Researcher: The target is an ABM domain-containing protein from Comamonadaceae: MRAVMVRYRVKPEMAAENERLVRAVYAELQAVKPAGLSYQTHKLADGVSFVHVAMYGDGVLESPLPGLTAFKAFTADIKARCDELPVTQELQPIGFFSSLS

The starting binder is a nanobody: QVQLVESGGGSVQAGGSLRLSCAASGYTSSLRSMGWFRQAPGKEREGVAALGTRTGNTYYADSVKGRFTVSLDNAKNTVYLQMNSLKPEDTALYYCAAQDPFQWNPLDDVFYKYWGQGTQVTVSA

A model of the two together, with the target as the first chain:
Amino acid sequence: MRAVMVRYRVKPEMAAENERLVRAVYAELQAVKPAGLSYQTHKLADGVSFVHVAMYGDGVLESPLPGLTAFKAFTADIKARCDELPVTQELQPIGFFSSLS
Amino acid sequence: QVQLVESGGGSVQAGGSLRLSCAASGYTSSLRSMGWFRQAPGKEREGVAALGTRTGNTYYADSVKGRFTVSLDNAKNTVYLQMNSLKPEDTALYYCAAQDPFQWNPLDDVFYKYWGQGTQVTVSA
């Protein structure tokens, strides 16, 4: 199992647009339900920083995210929306639990 | 460490073709994407074409779709960019790039870890 975190900060005037684009990604994920992916996006308390965490199952050779139409739209102009460009950090999974329903 | 070496650049008249090669060496077994980027004088570096090394999926900038083809020779750890119907606006320094497994946008240079030194392509009118 592999995990990755991506963190970035958007310009304040772009925060609503960034969130709209991310919400479209989640709408597409609900429809497509790609196998072997766990994905979360959080906005930090400053209202302009975002953290994405993805986990991929052992059989997943490439992320399915870049193939999604909404994900292409979300990432197309991400550099122009940012005050701090995306930084990717590889994570070692050491636990996962959820009882949210 | 991964080293990338580009070759195949040169000068050509508009409408011509060139084939770029990028040989990867070192610890290449962890790489999952390789791509081609270009930078013309006074412009930002832009993604041209990329491919997933494990899946064979390909990605192209709109400006090159139908004209450029990216391919991989796994046995040689070499990625190619076949450039057909070249235009003067394709004139740029072309870079090969590679990343380990975590790509969001295969054509965005911020996600690529390893870079070659570039090979010049010049297309005259």
């Amino acid at each position: 199992m592999r995990a990755v975190m991506v963190r970035y900060r958007v310009k304040p005037e772009m925060a609503a647009e960034n969130e709209r684009l991310v919400r479209a990604v989640y709408a597409e994920l609900q429809a497509v339900k790609p196998a072997g992916l766990s994905y979360q996006t959080h906005k930090l308390a400053d209202g302009v920083s975002f953290v994405h965490v993805a986990m991929y199952g052992d059989g997943v050779l490439e992320s399915p995210l870049p193939g999604l139409t909404a994900f292409k739209a979300f990432t197309a102009d991400i550099k122009a929306r940012c005050d701090e460009l995306p930084v990717t950090q590889e994570l070692q999974p050491i636990g996962f639990f959820s009882s949210l329903s | 460490q991964v080293q990338l070496v580009e070759s195949g650049g040169g000068s050509v008249q508009a409408g011509g073709s060139l084939r770029l090669s990028c040989a990867a060496s070192g610890y290449t077994s962890s790489l999952r994407s390789m791509g081609w980027f270009r930078q013309a004088p006074g412009k930002e570096r832009e993604g041209v074409a990329a491919l997933g090394t494990r899946t064979g999926n390909t990605y192209y900038a709109d400006s090159v779709k139908g004209r450029f083809t990216v391919s991989l020779d796994n046995a040689k750890n070499t990625v190619y960019l076949q450039m057909n119907s070249l235009k003067p606006e394709d004139t740029a320094l072309y870079y090969c790039a590679a990343q380990d497994p975590f790509q969001w946008n295969p054509l965005d240079d911020v996600f690529y870890k390893y870079w070659g030194q570039g090979t010049q392509v010049t297309v005259s009118a």

Numbering runs sequentially along each chain, with no antibody scheme. Where does the nanobody sit?

Modeller: Its CDR2 meets the target loop bearing L61 and E62. CDR3 lies across target strands and a helix, with its W104 among hydrophobic side chains. All structures and binding changes here are computed predictions, not lab measurements.

Researcher: Round one pairs R32M in CDR1 with F111I in CDR3. R32 sits near the target's like-charged R2, and F111 rests against target P86. Would this bind more weakly than the start, or more strongly?

Modeller: More weakly, by prediction, so the start stays. The variant has no reliable placement on the target, leaving no contacts to explain the loss or implicate either mutation.

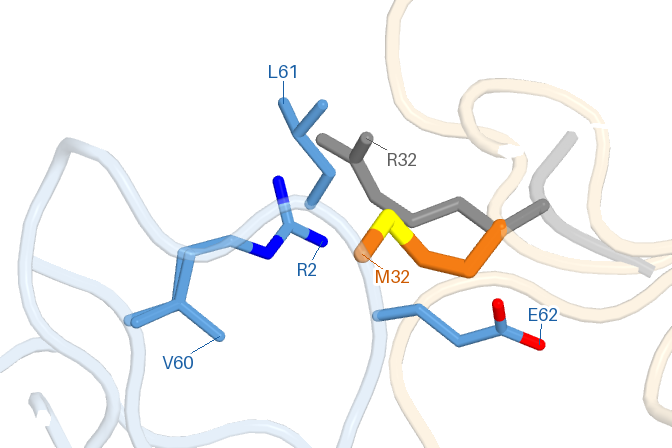
R32M near target R2, V60, L61 and E62, with the old side chain gray, the new one orange and target residues blue. Only one of the repeated predictions is pictured each time, with dashes for its possible hydrogen bonds; a bond that most other predictions lack is treated as absent in the text.

Researcher: Next come T55K in CDR2 and N105Y in CDR3. T55 lies against target L61 and E62, hydrogen bonding to the latter, while N105 grazes target T75. Do they improve affinity?

Modeller: No, predicted affinity is poorer, and the docking is again uncertain. Losing threonine's hydrogen bond could matter, but so could tyrosine's bulk.

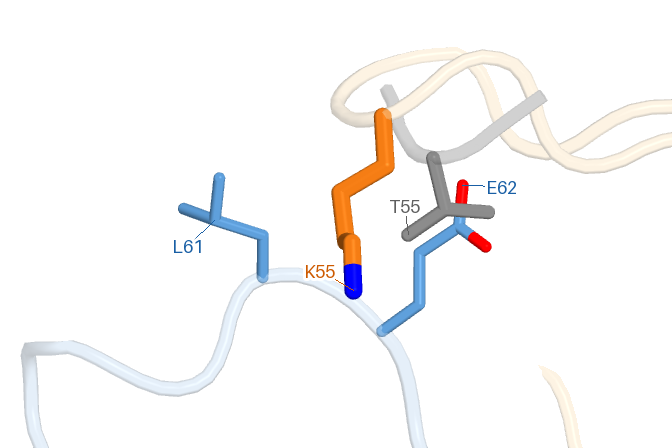
T55K beside target L61 and E62.

Researcher: D109 in CDR3 forms a salt bridge with target K79. Is D109S an upgrade?

Modeller: More of a sidegrade in the prediction, so it isn't kept. Serine only brushes K79. The bridge seems dispensable, perhaps because the binder's D108 also pairs with that lysine.

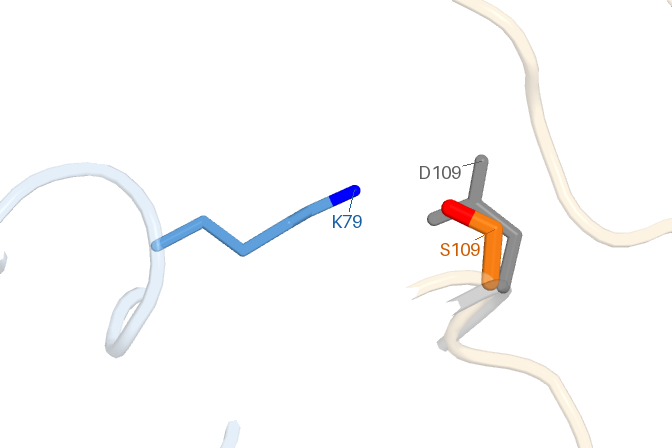
D109S beside target K79.

Researcher: Now G52W in CDR2, with F111I. G52 hardly reaches target E62, and F111 meets target P86. Is this a stronger binder?

Modeller: No, it's predicted to be equivalent, and the start stands. Tryptophan lies against target E62 and S63, and isoleucine shifts to target T88, while the binder's D108 loses K79. Gains and losses may cancel.

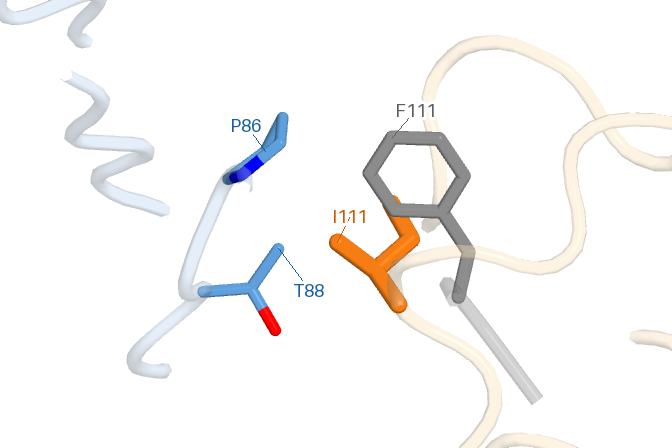
F111I with target P86 and T88.

Researcher: Consider N105A with D109K, replacing the light touch on target T75 and a salt bridge to target K79. Worth it?

Modeller: Probably not; binding is predicted to fall, and no dependable pose emerges. Since serine is tolerated at 109, repulsion between the new lysine and K79 is plausible, though N105A may contribute.

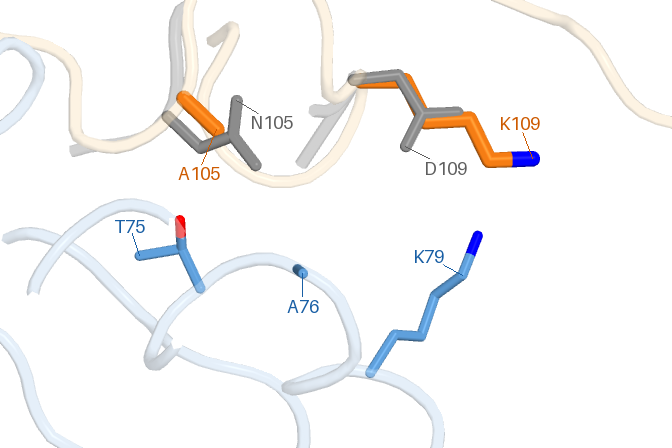
D109K and N105A near target T75, A76 and K79.

Researcher: P101 in CDR3 only skims target R2 and E90. Does P101L weaken or strengthen binding?

Modeller: It strengthens predicted binding greatly, making this the best design so far. Leucine lies along target strand residues T88, Q89 and E90, probably covering surface that proline cannot reach. Removing proline's ring may also let the loop resettle. The binder's R32 gains a hydrogen bond to the backbone of target L61, although W104 loses contact with target Y8 and I78.

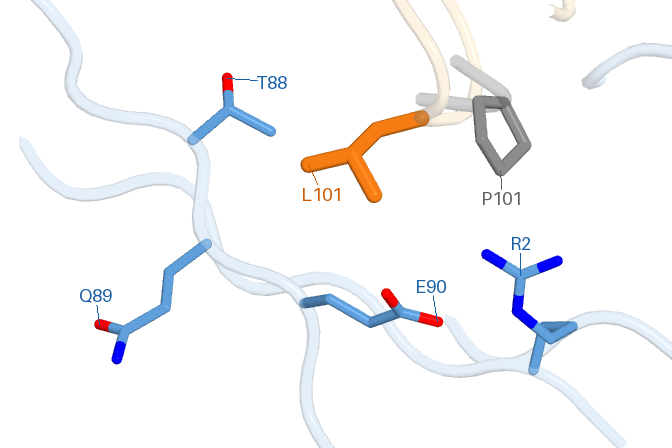
P101L with target R2, T88, Q89 and E90.

Researcher: On that background, take G52D with F102V. G52 is just within reach of target E62, and F102 in CDR3 now contacts target R2, Y56, V60, E62 and S63. Weaker or stronger?

Modeller: Much weaker, the prediction says, so both are dropped. Aspartate puts a negative charge beside E62, and the binder's T55 loses its hydrogen bond there. Valine keeps Y56 and S63 and adds target V4, but gives up the rest. Either mutation could be responsible.

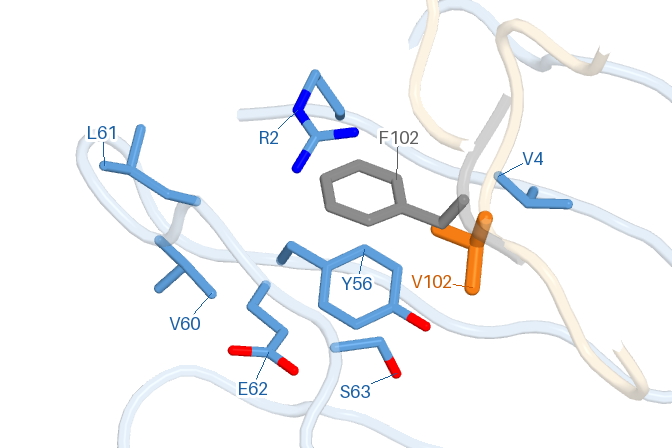
F102V among target R2, V4, Y56, V60, L61, E62 and S63.

Researcher: F102I changes that same phenylalanine alone. Does it give better affinity than the best design so far?

Modeller: No, far poorer predicted affinity. Of phenylalanine's partners, isoleucine retains only target Y56 and S63, and the binder's W104 shifts away from target F74. Both valine and isoleucine lose target R2, suggesting that their branched, nonpolar side chains suit this spot badly.

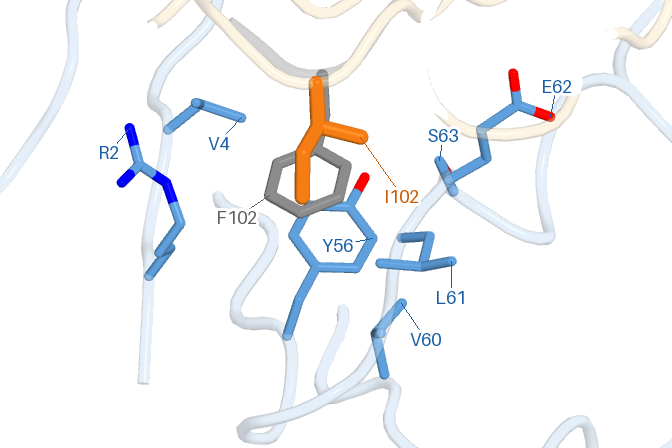
F102I among target R2, V4, Y56, V60, L61, E62 and S63.

Researcher: N57 in CDR2 hydrogen bonds to target E62. Is N57H an upgrade?

Modeller: A predicted sidegrade, so asparagine stays. Histidine makes a hydrogen bond to E62 too, and one donor apparently serves as well as the other.

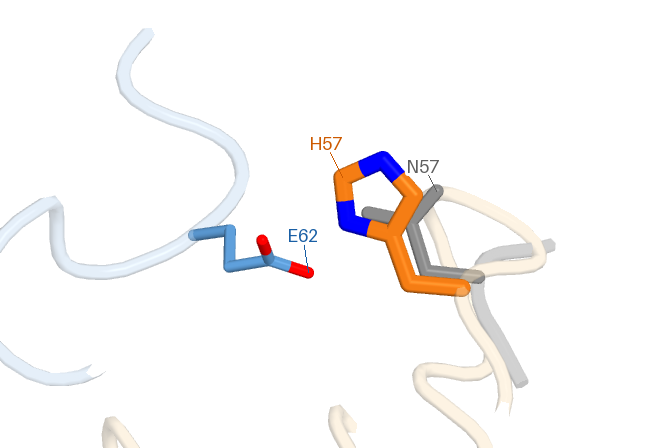
N57H beside target E62.

Researcher: Q103 in CDR3 lightly touches target S63 and P66. Is the Q103S variant a stronger binder?

Modeller: No, it's modelled as weaker and is set aside. Serine keeps only a faint contact with P66. The binder's F102 trades target R2 for L61, while W104 regains target Y8 and I78. These mixed shifts don't clearly explain the loss.

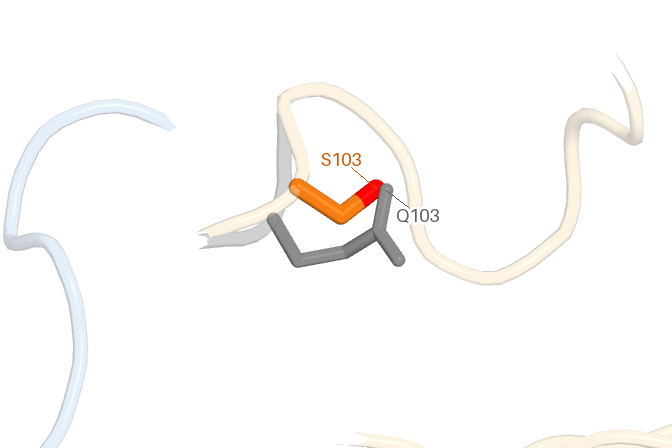
Q103S, with no target residue close enough to be drawn.

Researcher: What about F102D, replacing the ring that contacts target R2, Y56, V60, E62 and S63? Worth it?

Modeller: Probably, yes. A gain in binding is predicted, and this becomes the best design so far. Aspartate forms a salt bridge with R2, hydrogen bonds to the S63 backbone and stays against Y56 and S63. The binder's W104 also recovers target Y8 and I78. Charge pairing seems to more than repay the lost ring, something neither valine nor isoleucine can offer.

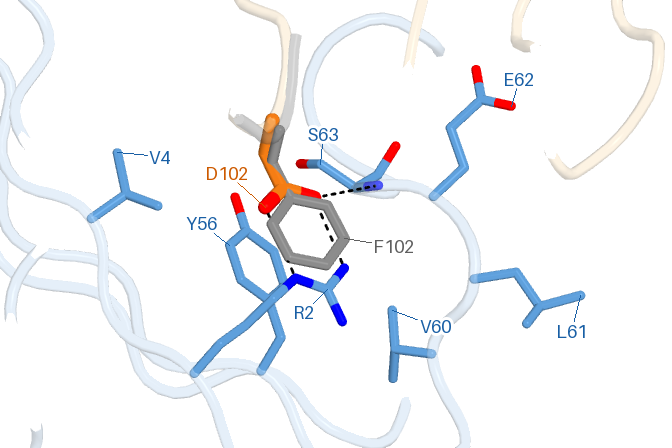
F102D among target R2, V4, Y56, V60, L61, E62 and S63.

Researcher: With L101 and D102 in place, the next round combines G52A and P106Y. G52 scarcely meets target E62, and P106 in CDR3 has no consistent target contact. Does that weaken or strengthen binding?

Modeller: It strengthens it in the prediction, and both carry forward. Alanine settles against E62. Tyrosine hydrogen bonds to E62 and lies against both it and target P66, while the binder's R54 picks up target L61. Fuller coverage of that loop probably helps, but the two mutations' shares can't be separated.

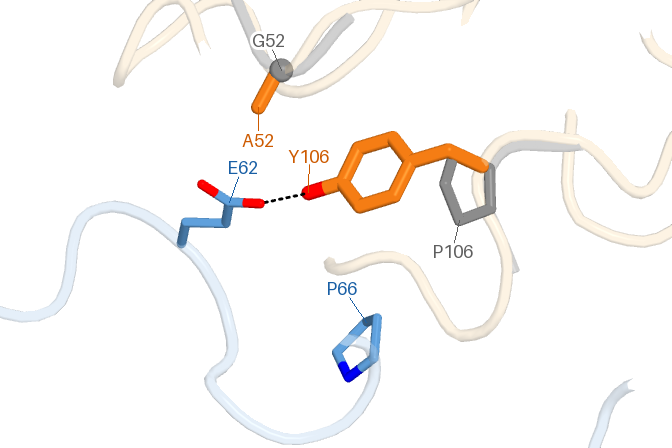
P106Y and G52A with target E62 and P66.

Researcher: Now N57Y with L101R. N57 hydrogen bonds to target E62, and L101 covers target T88, Q89 and E90. Weaker than the best design so far, or stronger?

Modeller: Predicted to be far weaker, so neither stays. Arginine gains a salt bridge with E90 but loses Q89, and tyrosine at 57 merely grazes E62. The binder's R54 and Y106 also lose packing against target L61 and E62, respectively. The new bridge apparently can't offset all that, though which mutation costs more is unclear.

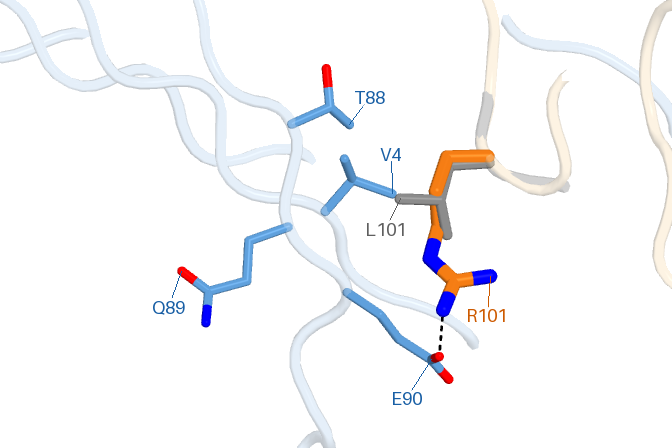
L101R with target V4, T88, Q89 and E90.

Researcher: D108 in CDR3 rests against target K79 and forms a salt bridge with it. Does D108E give better affinity?

Modeller: No, about equal predicted affinity, so D108 remains. The longer glutamate loses the bridge and just skims target T75, A76 and K79. The binder's N105 and F111 gain contacts with T75, which may compensate.

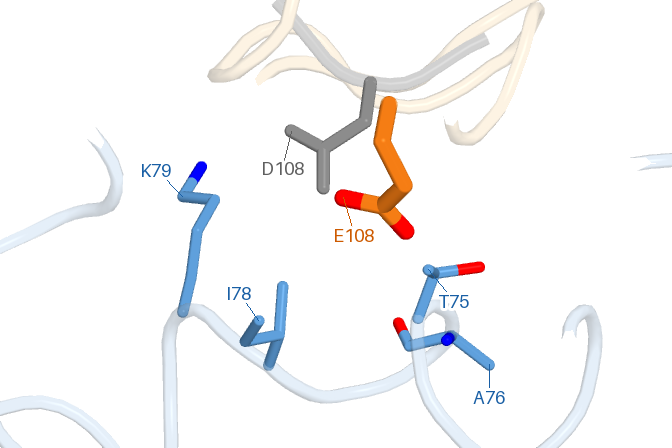
D108E near target T75, A76, I78 and K79.

Researcher: N105 makes only glancing contact with target T75. Is N105S an upgrade?

Modeller: It's modelled as a sidegrade and isn't adopted. Serine touches T75 just as lightly. The binder's D108 loses its bridge to target K79, again suggesting that this pairing contributes little.

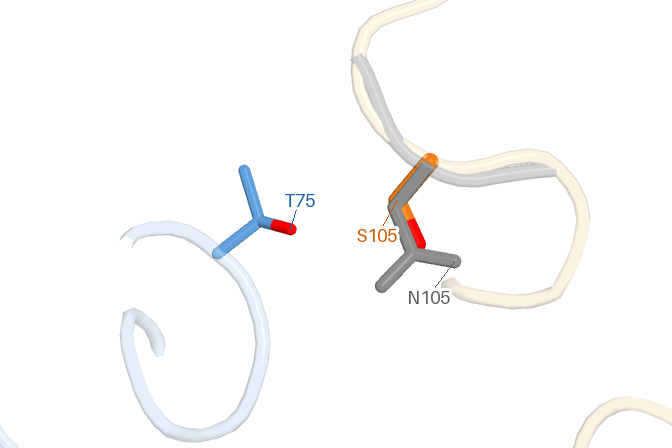
N105S beside target T75.

Researcher: V110 in CDR3 sits against target K79, L85 and P86. Is the V110T variant a stronger binder?

Modeller: No, equivalent by prediction, so valine stays. Threonine keeps K79 and P86 but loses L85. Its similar shape probably preserves enough of the fit.

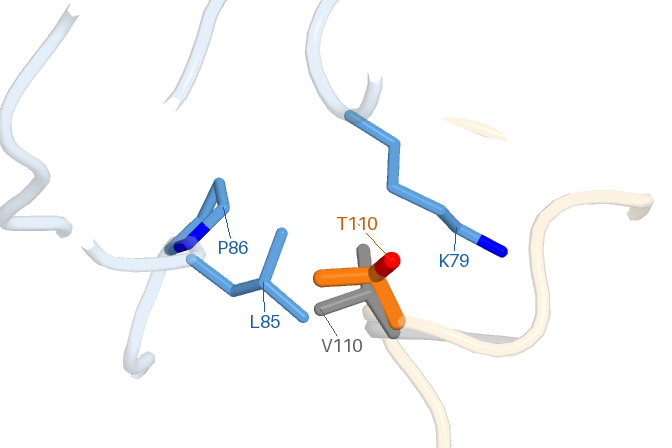
V110T with target K79, L85 and P86.

Researcher: Consider Q99E with Q103V, both in CDR3. Q99 brushes target T88, and Q103 brushes target S63 and P66. Worth it?

Modeller: Not for binding; no change is expected, and neither is kept. Glutamate has no lasting target contact, and valine faintly touches P66. Serine at 103 has that same contact yet fares worse, so direct contacts don't account for the difference.

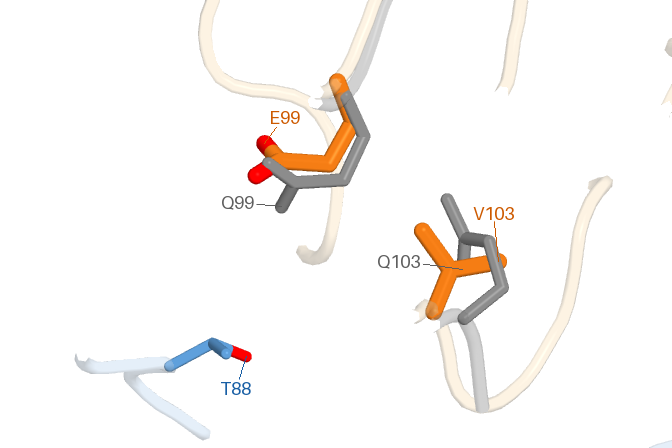
Q103V and Q99E, with target T88.

Researcher: Which design is best overall?

Modeller: The one carrying G52A, P101L, F102D and P106Y. It has a confidently modelled interface and is predicted to bind far better than the start: QVQLVESGGGSVQAGGSLRLSCAASGYTSSLRSMGWFRQAPGKEREGVAALATRTGNTYYADSVKGRFTVSLDNAKNTVYLQMNSLKPEDTALYYCAAQDLDQWNYLDDVFYKYWGQGTQVTVSA

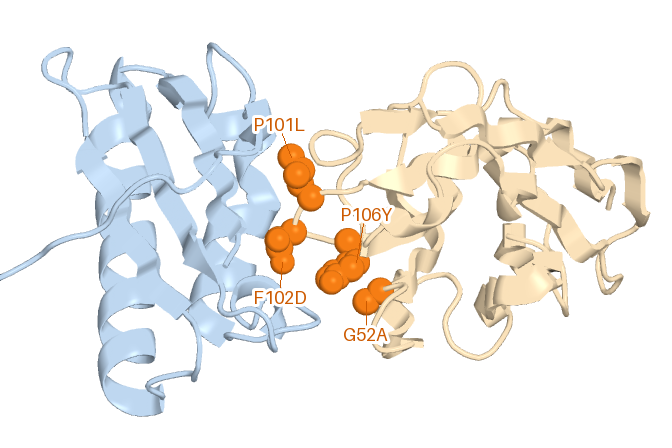
The final complex, with the target pale blue, the binder pale orange and side chains that differ from the start as orange spheres.

Researcher: What does this target want from a binder?

Modeller: The predictions favor leucine at binder position 101, along target T88 to E90, and aspartate at 102, pairing with target R2. Beside them, W104 fills a hydrophobic site formed by target V6, Y8, H52, F71, F74, T75 and I78, although no mutation tests its importance.

They also favor surrounding target E62 with hydrogen bond donors, here the binder's T55, N57, Y59 and Y106, with alanine at 52 close by. Histidine serves equally at 57. The binder's contacts around target K79 look more forgiving, as D108E, D109S and V110T each leave predicted binding steady.

The predictions argue against isoleucine at 102 and serine at 103. Less certainly, because these appear only in pairs, they discourage valine at 102, arginine at 101, tyrosine at 57, and like charges facing target E62 or K79.